# A nanobody against a gene transfer agent family protein

The site on this gene transfer agent family protein from Hyphomicrobiales posed a mixed chemical problem. Its helices presented hydrophobic side chains beside polar ones, and an acidic tail lay nearby. A binder had to cover nonpolar surface without stranding groups that would otherwise hydrogen-bond to water. All structures and binding effects described here were computed rather than measured.

Target sequence: MMRDARIEQPFGDGIYPFRLGYGQITELQEKCDCGPMRLLSRLQSGDWKIEDVFETVRIGLIGGGMEPKEALKLAGRYVKERPPLESHPLALAIVFAGLAGAPDETVGE

Starting nanobody: QLQLVESGGGLVQAGGSMRLSCAASRNIRSYIMGWHRQAPGKQRELVAKILLFLPDYADSVKGRFTISRDNTKNTVYLQMNSLKVEDTAVYYCAALDVLRQKEYWGQGTQVTVSS

Predicted structure:
Amino acid sequence: MMRDARIEQPFGDGIYPFRLGYGQITELQEKCDCGPMRLLSRLQSGDWKIEDVFETVRIGLIGGGMEPKEALKLAGRYVKERPPLESHPLALAIVFAGLAGAPDETVGE
Amino acid sequence: QLQLVESGGGLVQAGGSMRLSCAASRNIRSYIMGWHRQAPGKQRELVAKILLFLPDYADSVKGRFTISRDNTKNTVYLQMNSLKVEDTAVYYCAALDVLRQKEYWGQGTQVTVSS
Repeated sequence: MMRDARIEQPFGDGIYPFRLGYGQITELQEKCDCGPMRLLSRLQSGDWKIEDVFETVRIGLIGGGMEPKEALKLAGRYVKERPPLESHPLALAIVFAGLAGAPDETVGE
Repeated sequence: QLQLVESGGGLVQAGGSMRLSCAASRNIRSYIMGWHRQAPGKQRELVAKILLFLPDYADSVKGRFTISRDNTKNTVYLQMNSLKVEDTAVYYCAALDVLRQKEYWGQGTQVTVSS
């Protein structure tokens, strides 16, 4: 399996891997009732639902290797119990990387 | 460091058209690229932005302005049609690194629309 869509990001109490592989994108489409390009568009334009943010983070954690129950607990604590705008940039990054691949890790020198 | 250089600004009569260009020093695929403007005495405002091929526009320019990108040249364009005196401003190219939440800005180019 390719890891080109995997990113590591600060979230809640630590730094976690996130990844949307094919199976994760399929589940995300079901949960958000839209394709991933439409989801990306909603996140960019401000036309998103709180579920768009929550499900992206939760499913991204699972795709990054976290057990589903643990991902649900962590996303519940740090997305559902916090203002949604705190996690919106993370959700945008996860969906972007899943569709376009992870950006260059080199600092912009 | 990502460097952004705007070009194409100048003087144009109301009703006219102008195209701005923003050349980036490296690949821009992973950035939200955008144009902002600042008129004298006003706050800087977003005009248009583009992520991949998905544009988003301020209401004041919808239908008149078009943002686009050329990935082979690492360049973003702003096509401005039906220009109004109110569009007079310094236009800035901006890039947002989605993962690092870091913004980069160009030096700006003056657009002046005369009646």

Residues are numbered sequentially along each chain, without an antibody scheme. Initially, the binder's CDR2 lay against target M37, L40, S41, Q44, S45 and F96. CDR1 reached target F96, A100 and P103, while CDR3 met target I7, L92, A93 and P103. Each design was built from and compared with the incumbent, the best design up to that point.

## CDR2 and the helix bearing target Q44

The first design made the change L54P, and predicted affinity fell sharply. Binder L54 had rested against target M37, L40 and S41, with its backbone hydrogen-bonded to Q44. Proline shortens the side chain and constrains the backbone, and either effect might explain why no reliable complex emerged.

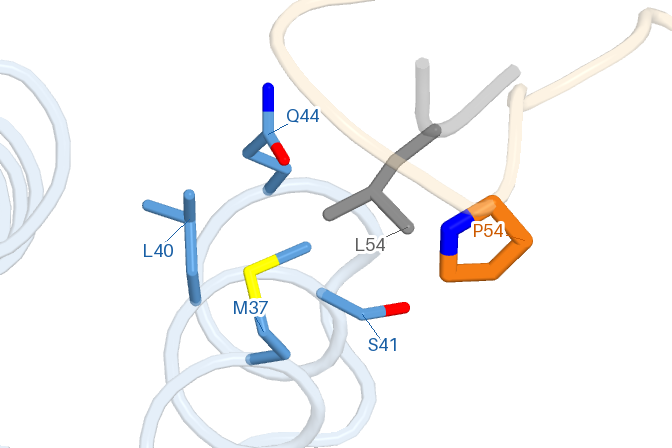
L54P beside target M37, L40, S41 and Q44, with the old side chain gray, the new one orange and target residues blue. In every panel, a dashed line is a polar contact in that particular model; the text goes by what most predictions agree on, which may be fewer bonds.

L54S also brought a large fall in predicted affinity, leaving the binding mode uncertain. Serine retains an ordinary backbone, so the loss of leucine's nonpolar bulk against target M37 and L40 was a likely common cause.

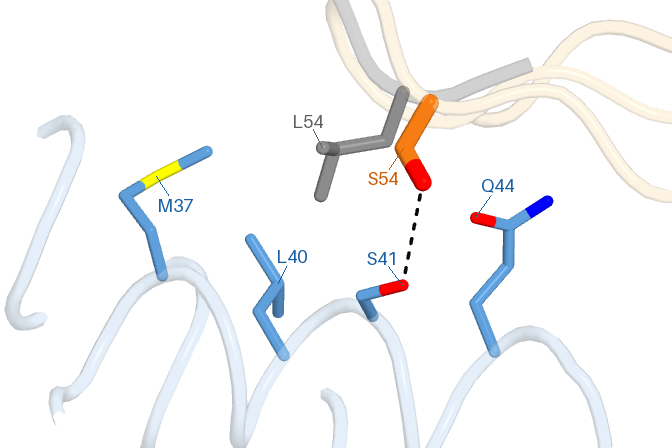
L54S with target M37, L40, S41 and Q44.

With S30R+L54R, predicted affinity fell steeply. Binder S30 had touched target F96 and P103, so both changes put long, charged side chains near nonpolar surface. The complex could not be modelled confidently, and the two effects could not be separated. The starting nanobody remained the incumbent.

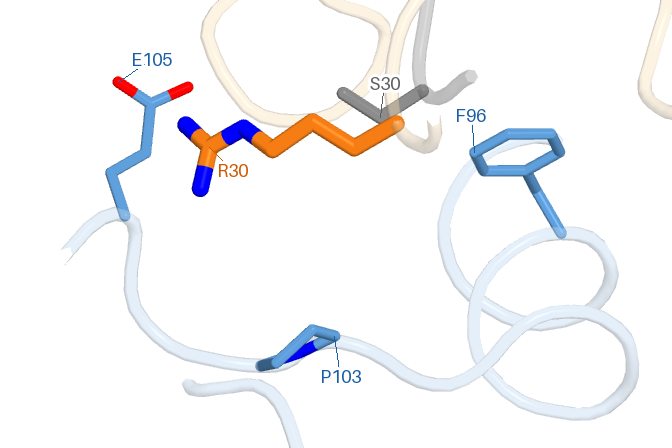
S30R with target F96, P103 and E105.

## The margins of CDR1 and CDR2

I32T+F53D raised predicted affinity and became the incumbent. Binder I32 had grazed target Q44 and L92, whereas T32 grazed only Q44. Binder F53 had leaned on target M37, but D53 found no lasting partner, and binder V98 lost contact with target L92. These losses did not explain the rise, and neither change could be credited alone.

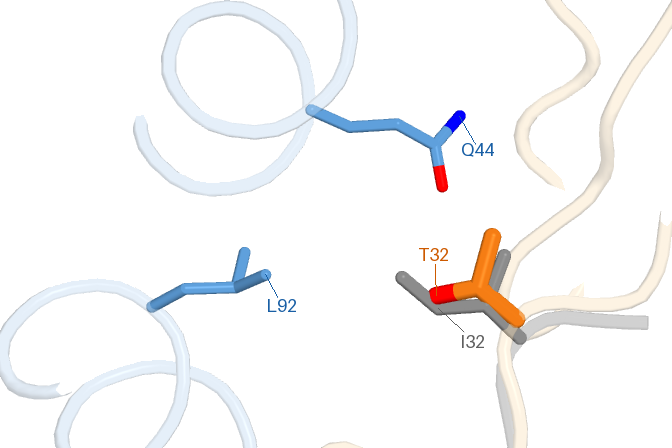
I32T with target Q44 and L92.

N27S left predicted affinity about level and was not kept. Binder N27 had only brushed target E109, and serine made no persistent contact, suggesting that little depended on this side chain.

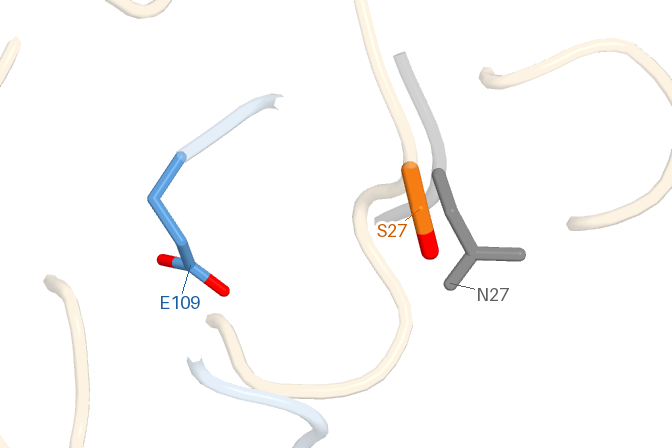
N27S with target E109.

## The surface around target F96

Predicted affinity fell with V98L. In the incumbent, binder V98 sat against target A93 and F96. Leucine kept F96 but exchanged A93 for L92, and binder L99 also lost target A93. The longer side chain may have kept CDR3 from settling close to that small alanine.

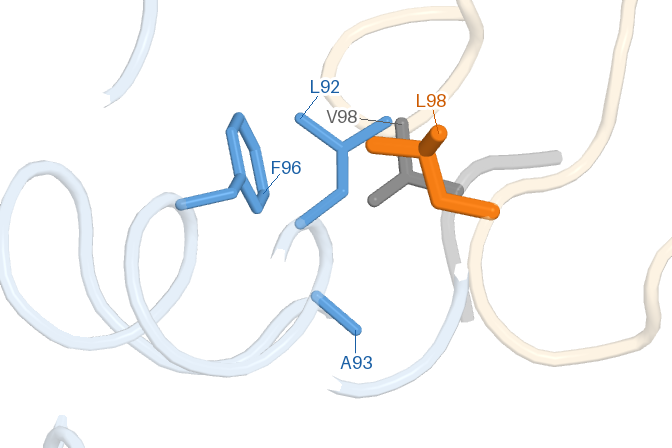
V98L with target L92, A93 and F96.

The L52D design showed a large fall in predicted affinity. Binder L52 had covered target M37 and F96, and the variant had no dependable placement. A carboxylate there would probably have to shed water without gaining a polar partner.

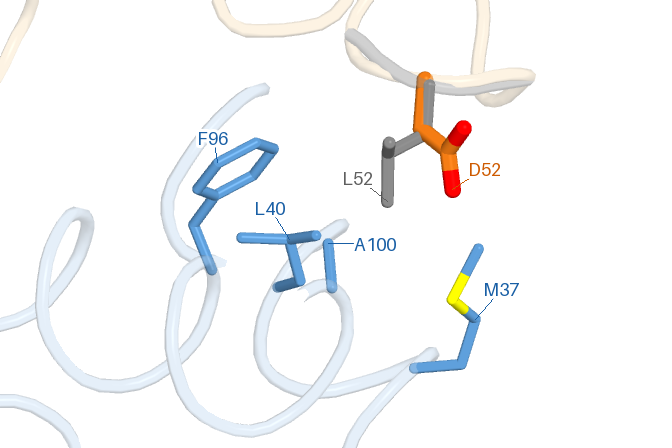
L52D laid onto the earlier design's pose, with target M37, L40, F96 and A100.

Next came L51T, and predicted affinity fell far below the incumbent's. Binder L51 had contacted target L40 and F96 while its backbone hydrogen-bonded to Q44. No convincing complex was obtained with threonine, which was perhaps too short and polar to fill that space.

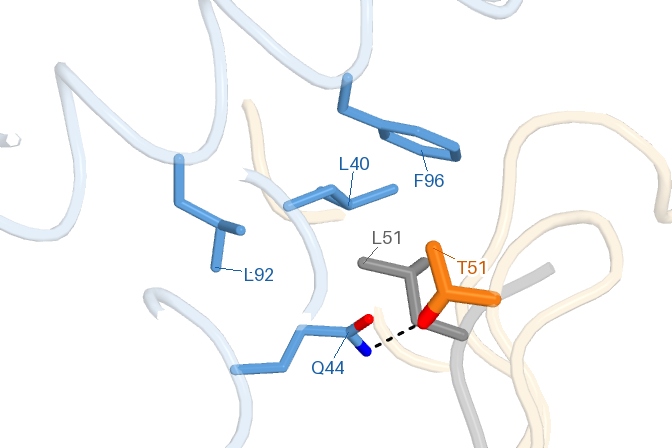
L51T with target L40, Q44, L92 and F96.

L51S likewise sent predicted affinity sharply down, with no trustworthy geometry. Serine offers even less hydrocarbon than threonine, which supported the inference that target L40 and F96 needed nonpolar cover from this position.

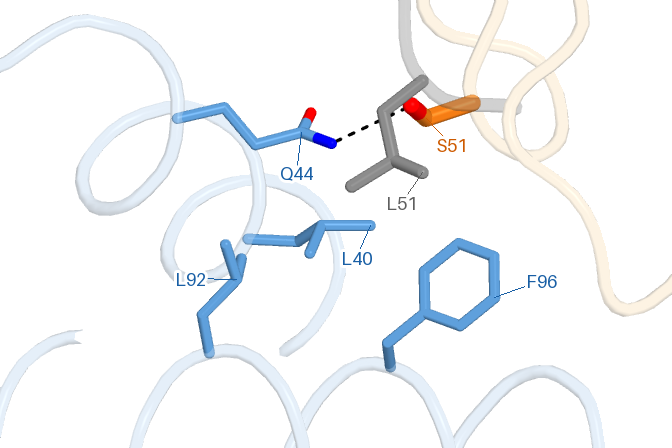
L51S with target L40, Q44, L92 and F96.

For K49L+L51W, the fall in predicted affinity was again large. Binder K49 had lain against target Q44 and hydrogen-bonded to its backbone, a bond that leucine's side chain cannot make. Tryptophan may also have overfilled the space held by binder L51. With the changes combined and the pose uncertain, either could have been responsible.

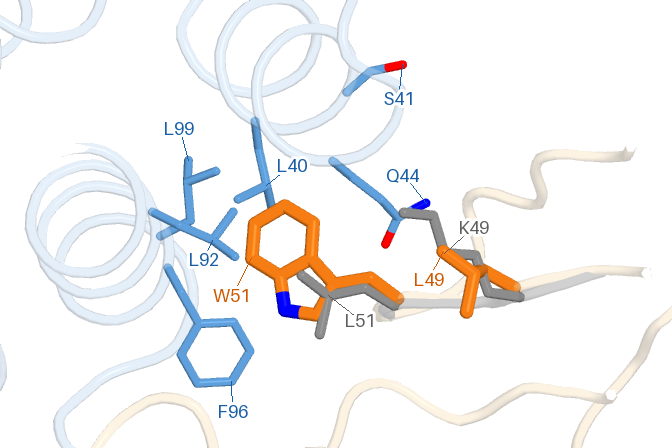
K49L+L51W laid onto the earlier design's pose, with target residues including L40, Q44, L92 and F96.

V98Y+R100S lowered predicted affinity greatly and yielded no credible pose. Tyrosine may have crowded target A93 and F96, where binder V98 had fitted. Binder R100 had no stable contact, but removing its positive charge could have weakened attraction to the acidic tail.

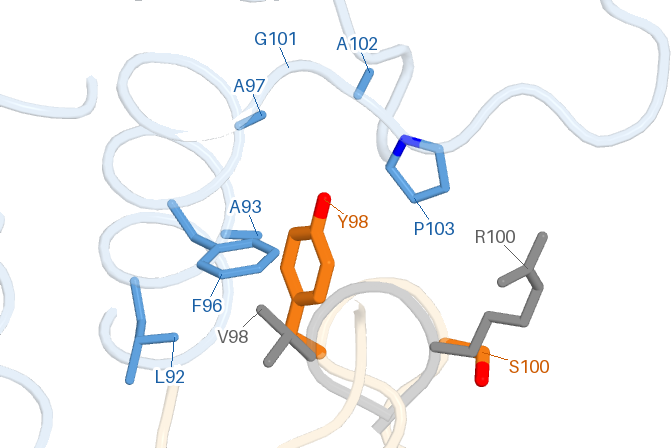
V98Y+R100S with target residues including L92, A93, F96 and P103.

## CDR1 and CDR2 across the helices

Under R29S+K49T, predicted affinity fell heavily. Binder R29 only skimmed target F96 and A100 in this incumbent, whereas binder K49 bonded to the backbone of target Q44. Losing the lysine was therefore a plausible cause, although it was not isolated and the variant's placement was unresolved.

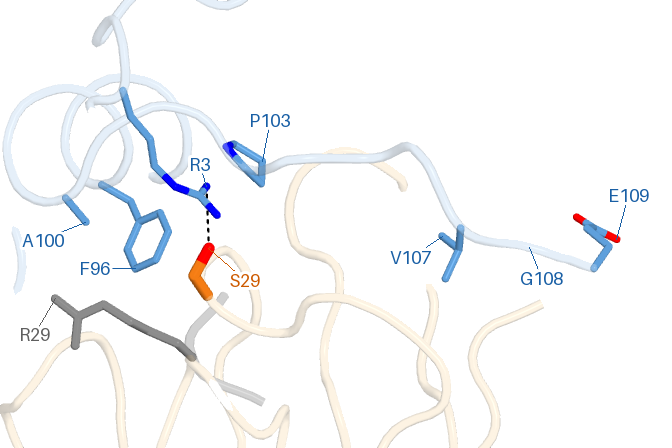
R29S with target residues including F96, A100, P103 and E109.

Predicted affinity held roughly steady with R29H, so the incumbent stayed. Histidine skimmed target F96 and A100 much as arginine had. Binder V98 regained target L92, and the backbone of binder L99 bonded to target Q9, without evident net benefit.

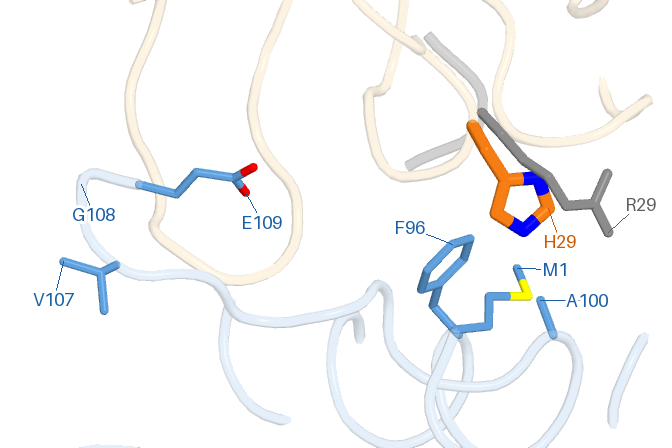
R29H with target residues including F96, A100 and E109.

With T32N, predicted affinity rose, and the change was carried forward alongside D53. Where threonine had merely grazed target Q44, asparagine formed a hydrogen bond, plausibly because its amide reached farther and complemented the glutamine's. Binder L51 shifted from target L40 to L92 and gave up its backbone bond to Q44, while the backbone of binder L99 bonded to target Q9. The gain may have reflected this whole rearrangement.

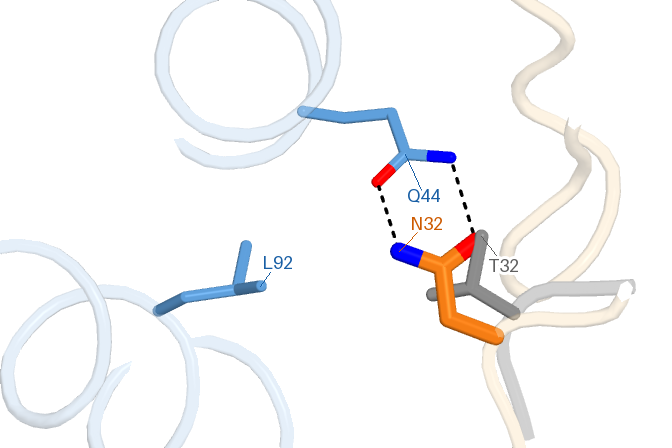
T32N with target Q44 and L92.

L52F produced a fall in predicted affinity. Binder L52 now rested on target F96, and phenylalanine extended that contact to L40 and A100. The broader contact did not explain the fall, though the rigid ring may have fitted less comfortably than leucine.

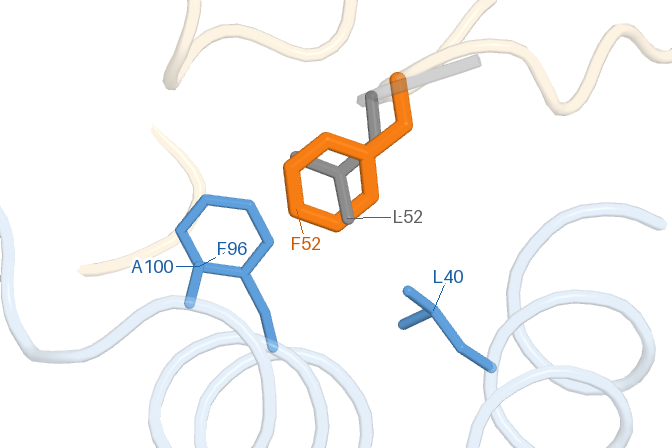
L52F with target L40, F96 and A100.

When L54P was repeated on the newer incumbent, predicted affinity again fell sharply. Binder L54 had retained its contacts with target M37, L40 and S41 and its backbone bond to Q44. Proline once more gave no reliable complex, suggesting that the intervening gains had not made this leucine dispensable.

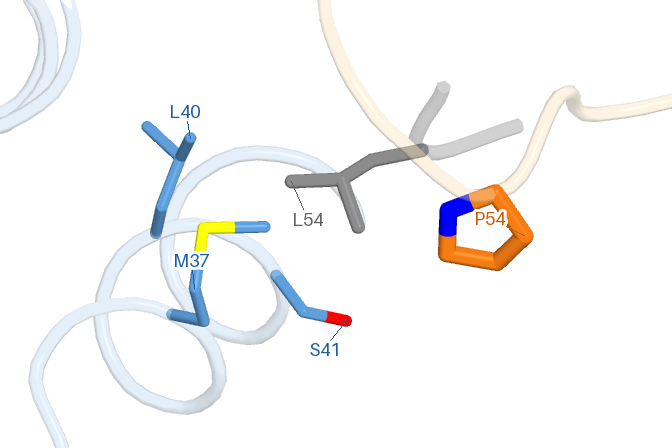
L54P with target M37, L40 and S41.

## CDR3, CDR1 and the acidic tail

D97H raised predicted affinity and joined the incumbent. Binder D97 had lacked a steady partner, whereas histidine hydrogen-bonded to the backbone of target D104. Removing a negative charge near the acidic tail may also have eased repulsion. In CDR1, R26 gained a salt bridge to target E109, and R29 bonded to the backbones of target A100 and A102. The rise came although binder S30 lost target F96 and binder L99 lost target A93.

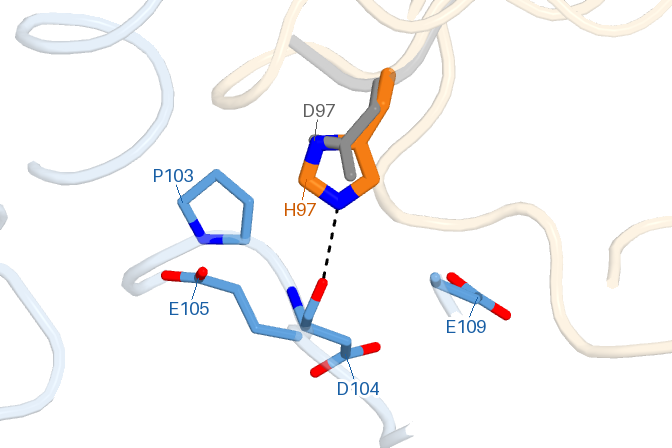
D97H with target P103, D104, E105 and E109.

Predicted affinity fell with R29M+V98Y. Binder R29 had made a salt bridge to target D104 besides its backbone bonds, while methionine only brushed target F96 and A100. Binder Y98 kept valine's contacts with target A93 and F96 but lost L92 and P103. Binder R26 lost its bridge to target E109, and binder S30 lost target P103 and its bond to the D104 backbone. The hold on the tail appeared to loosen, but neither change could be blamed alone.

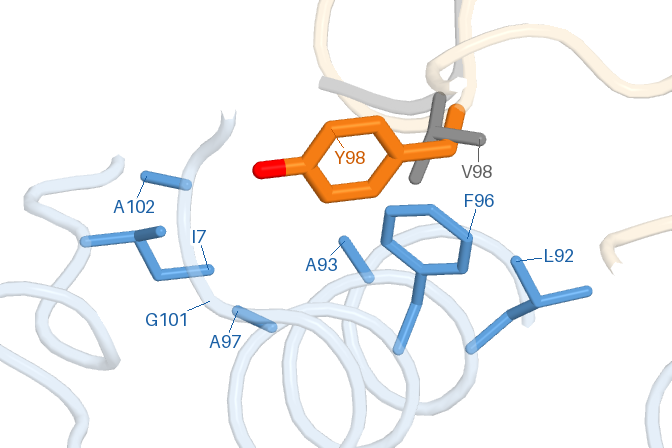
V98Y with target residues including I7, L92, A93 and F96.

## The interface as a whole

The best design carried I32N+F53D+D97H relative to the start, and its predicted affinity was far higher, with a confidently modelled interface.

Final nanobody: QLQLVESGGGLVQAGGSMRLSCAASRNIRSYNMGWHRQAPGKQRELVAKILLDLPDYADSVKGRFTISRDNTKNTVYLQMNSLKVEDTAVYYCAALHVLRQKEYWGQGTQVTVSS

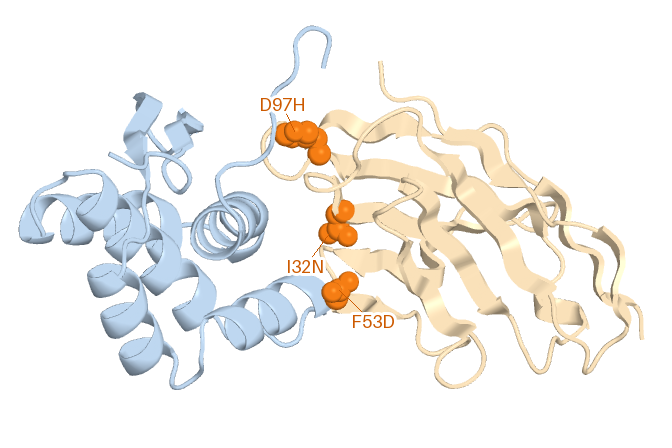
The whole final complex, with the target pale blue, the binder pale orange and side chains that differ from the start as orange spheres.

The predictions favored a hydrophobic center of moderately sized aliphatic side chains. Binder L51 and L52 covered target F96 and its neighbors, L54 covered target M37, L40 and S41, and V98 fitted against target L92, A93, F96 and P103. Every design that replaced one of these four lost predicted affinity, whereas position 53 accepted aspartate in a paired change.

Around that center, the predictions favored hydrogen-bonding partners for target Q44: asparagine at binder position 32 and probably lysine at 49, which was never changed alone. Toward the acidic tail, they favored histidine over aspartate at binder position 97. In the final model, binder R29 paired with target D104, and binder R26 and R100 with target E109, although the value of those salt bridges was not isolated.

The changes to avoid, by these predictions, were polar or charged replacements for the CDR2 leucines, proline at binder position 54, and extra bulk at 52, 98 and possibly 51.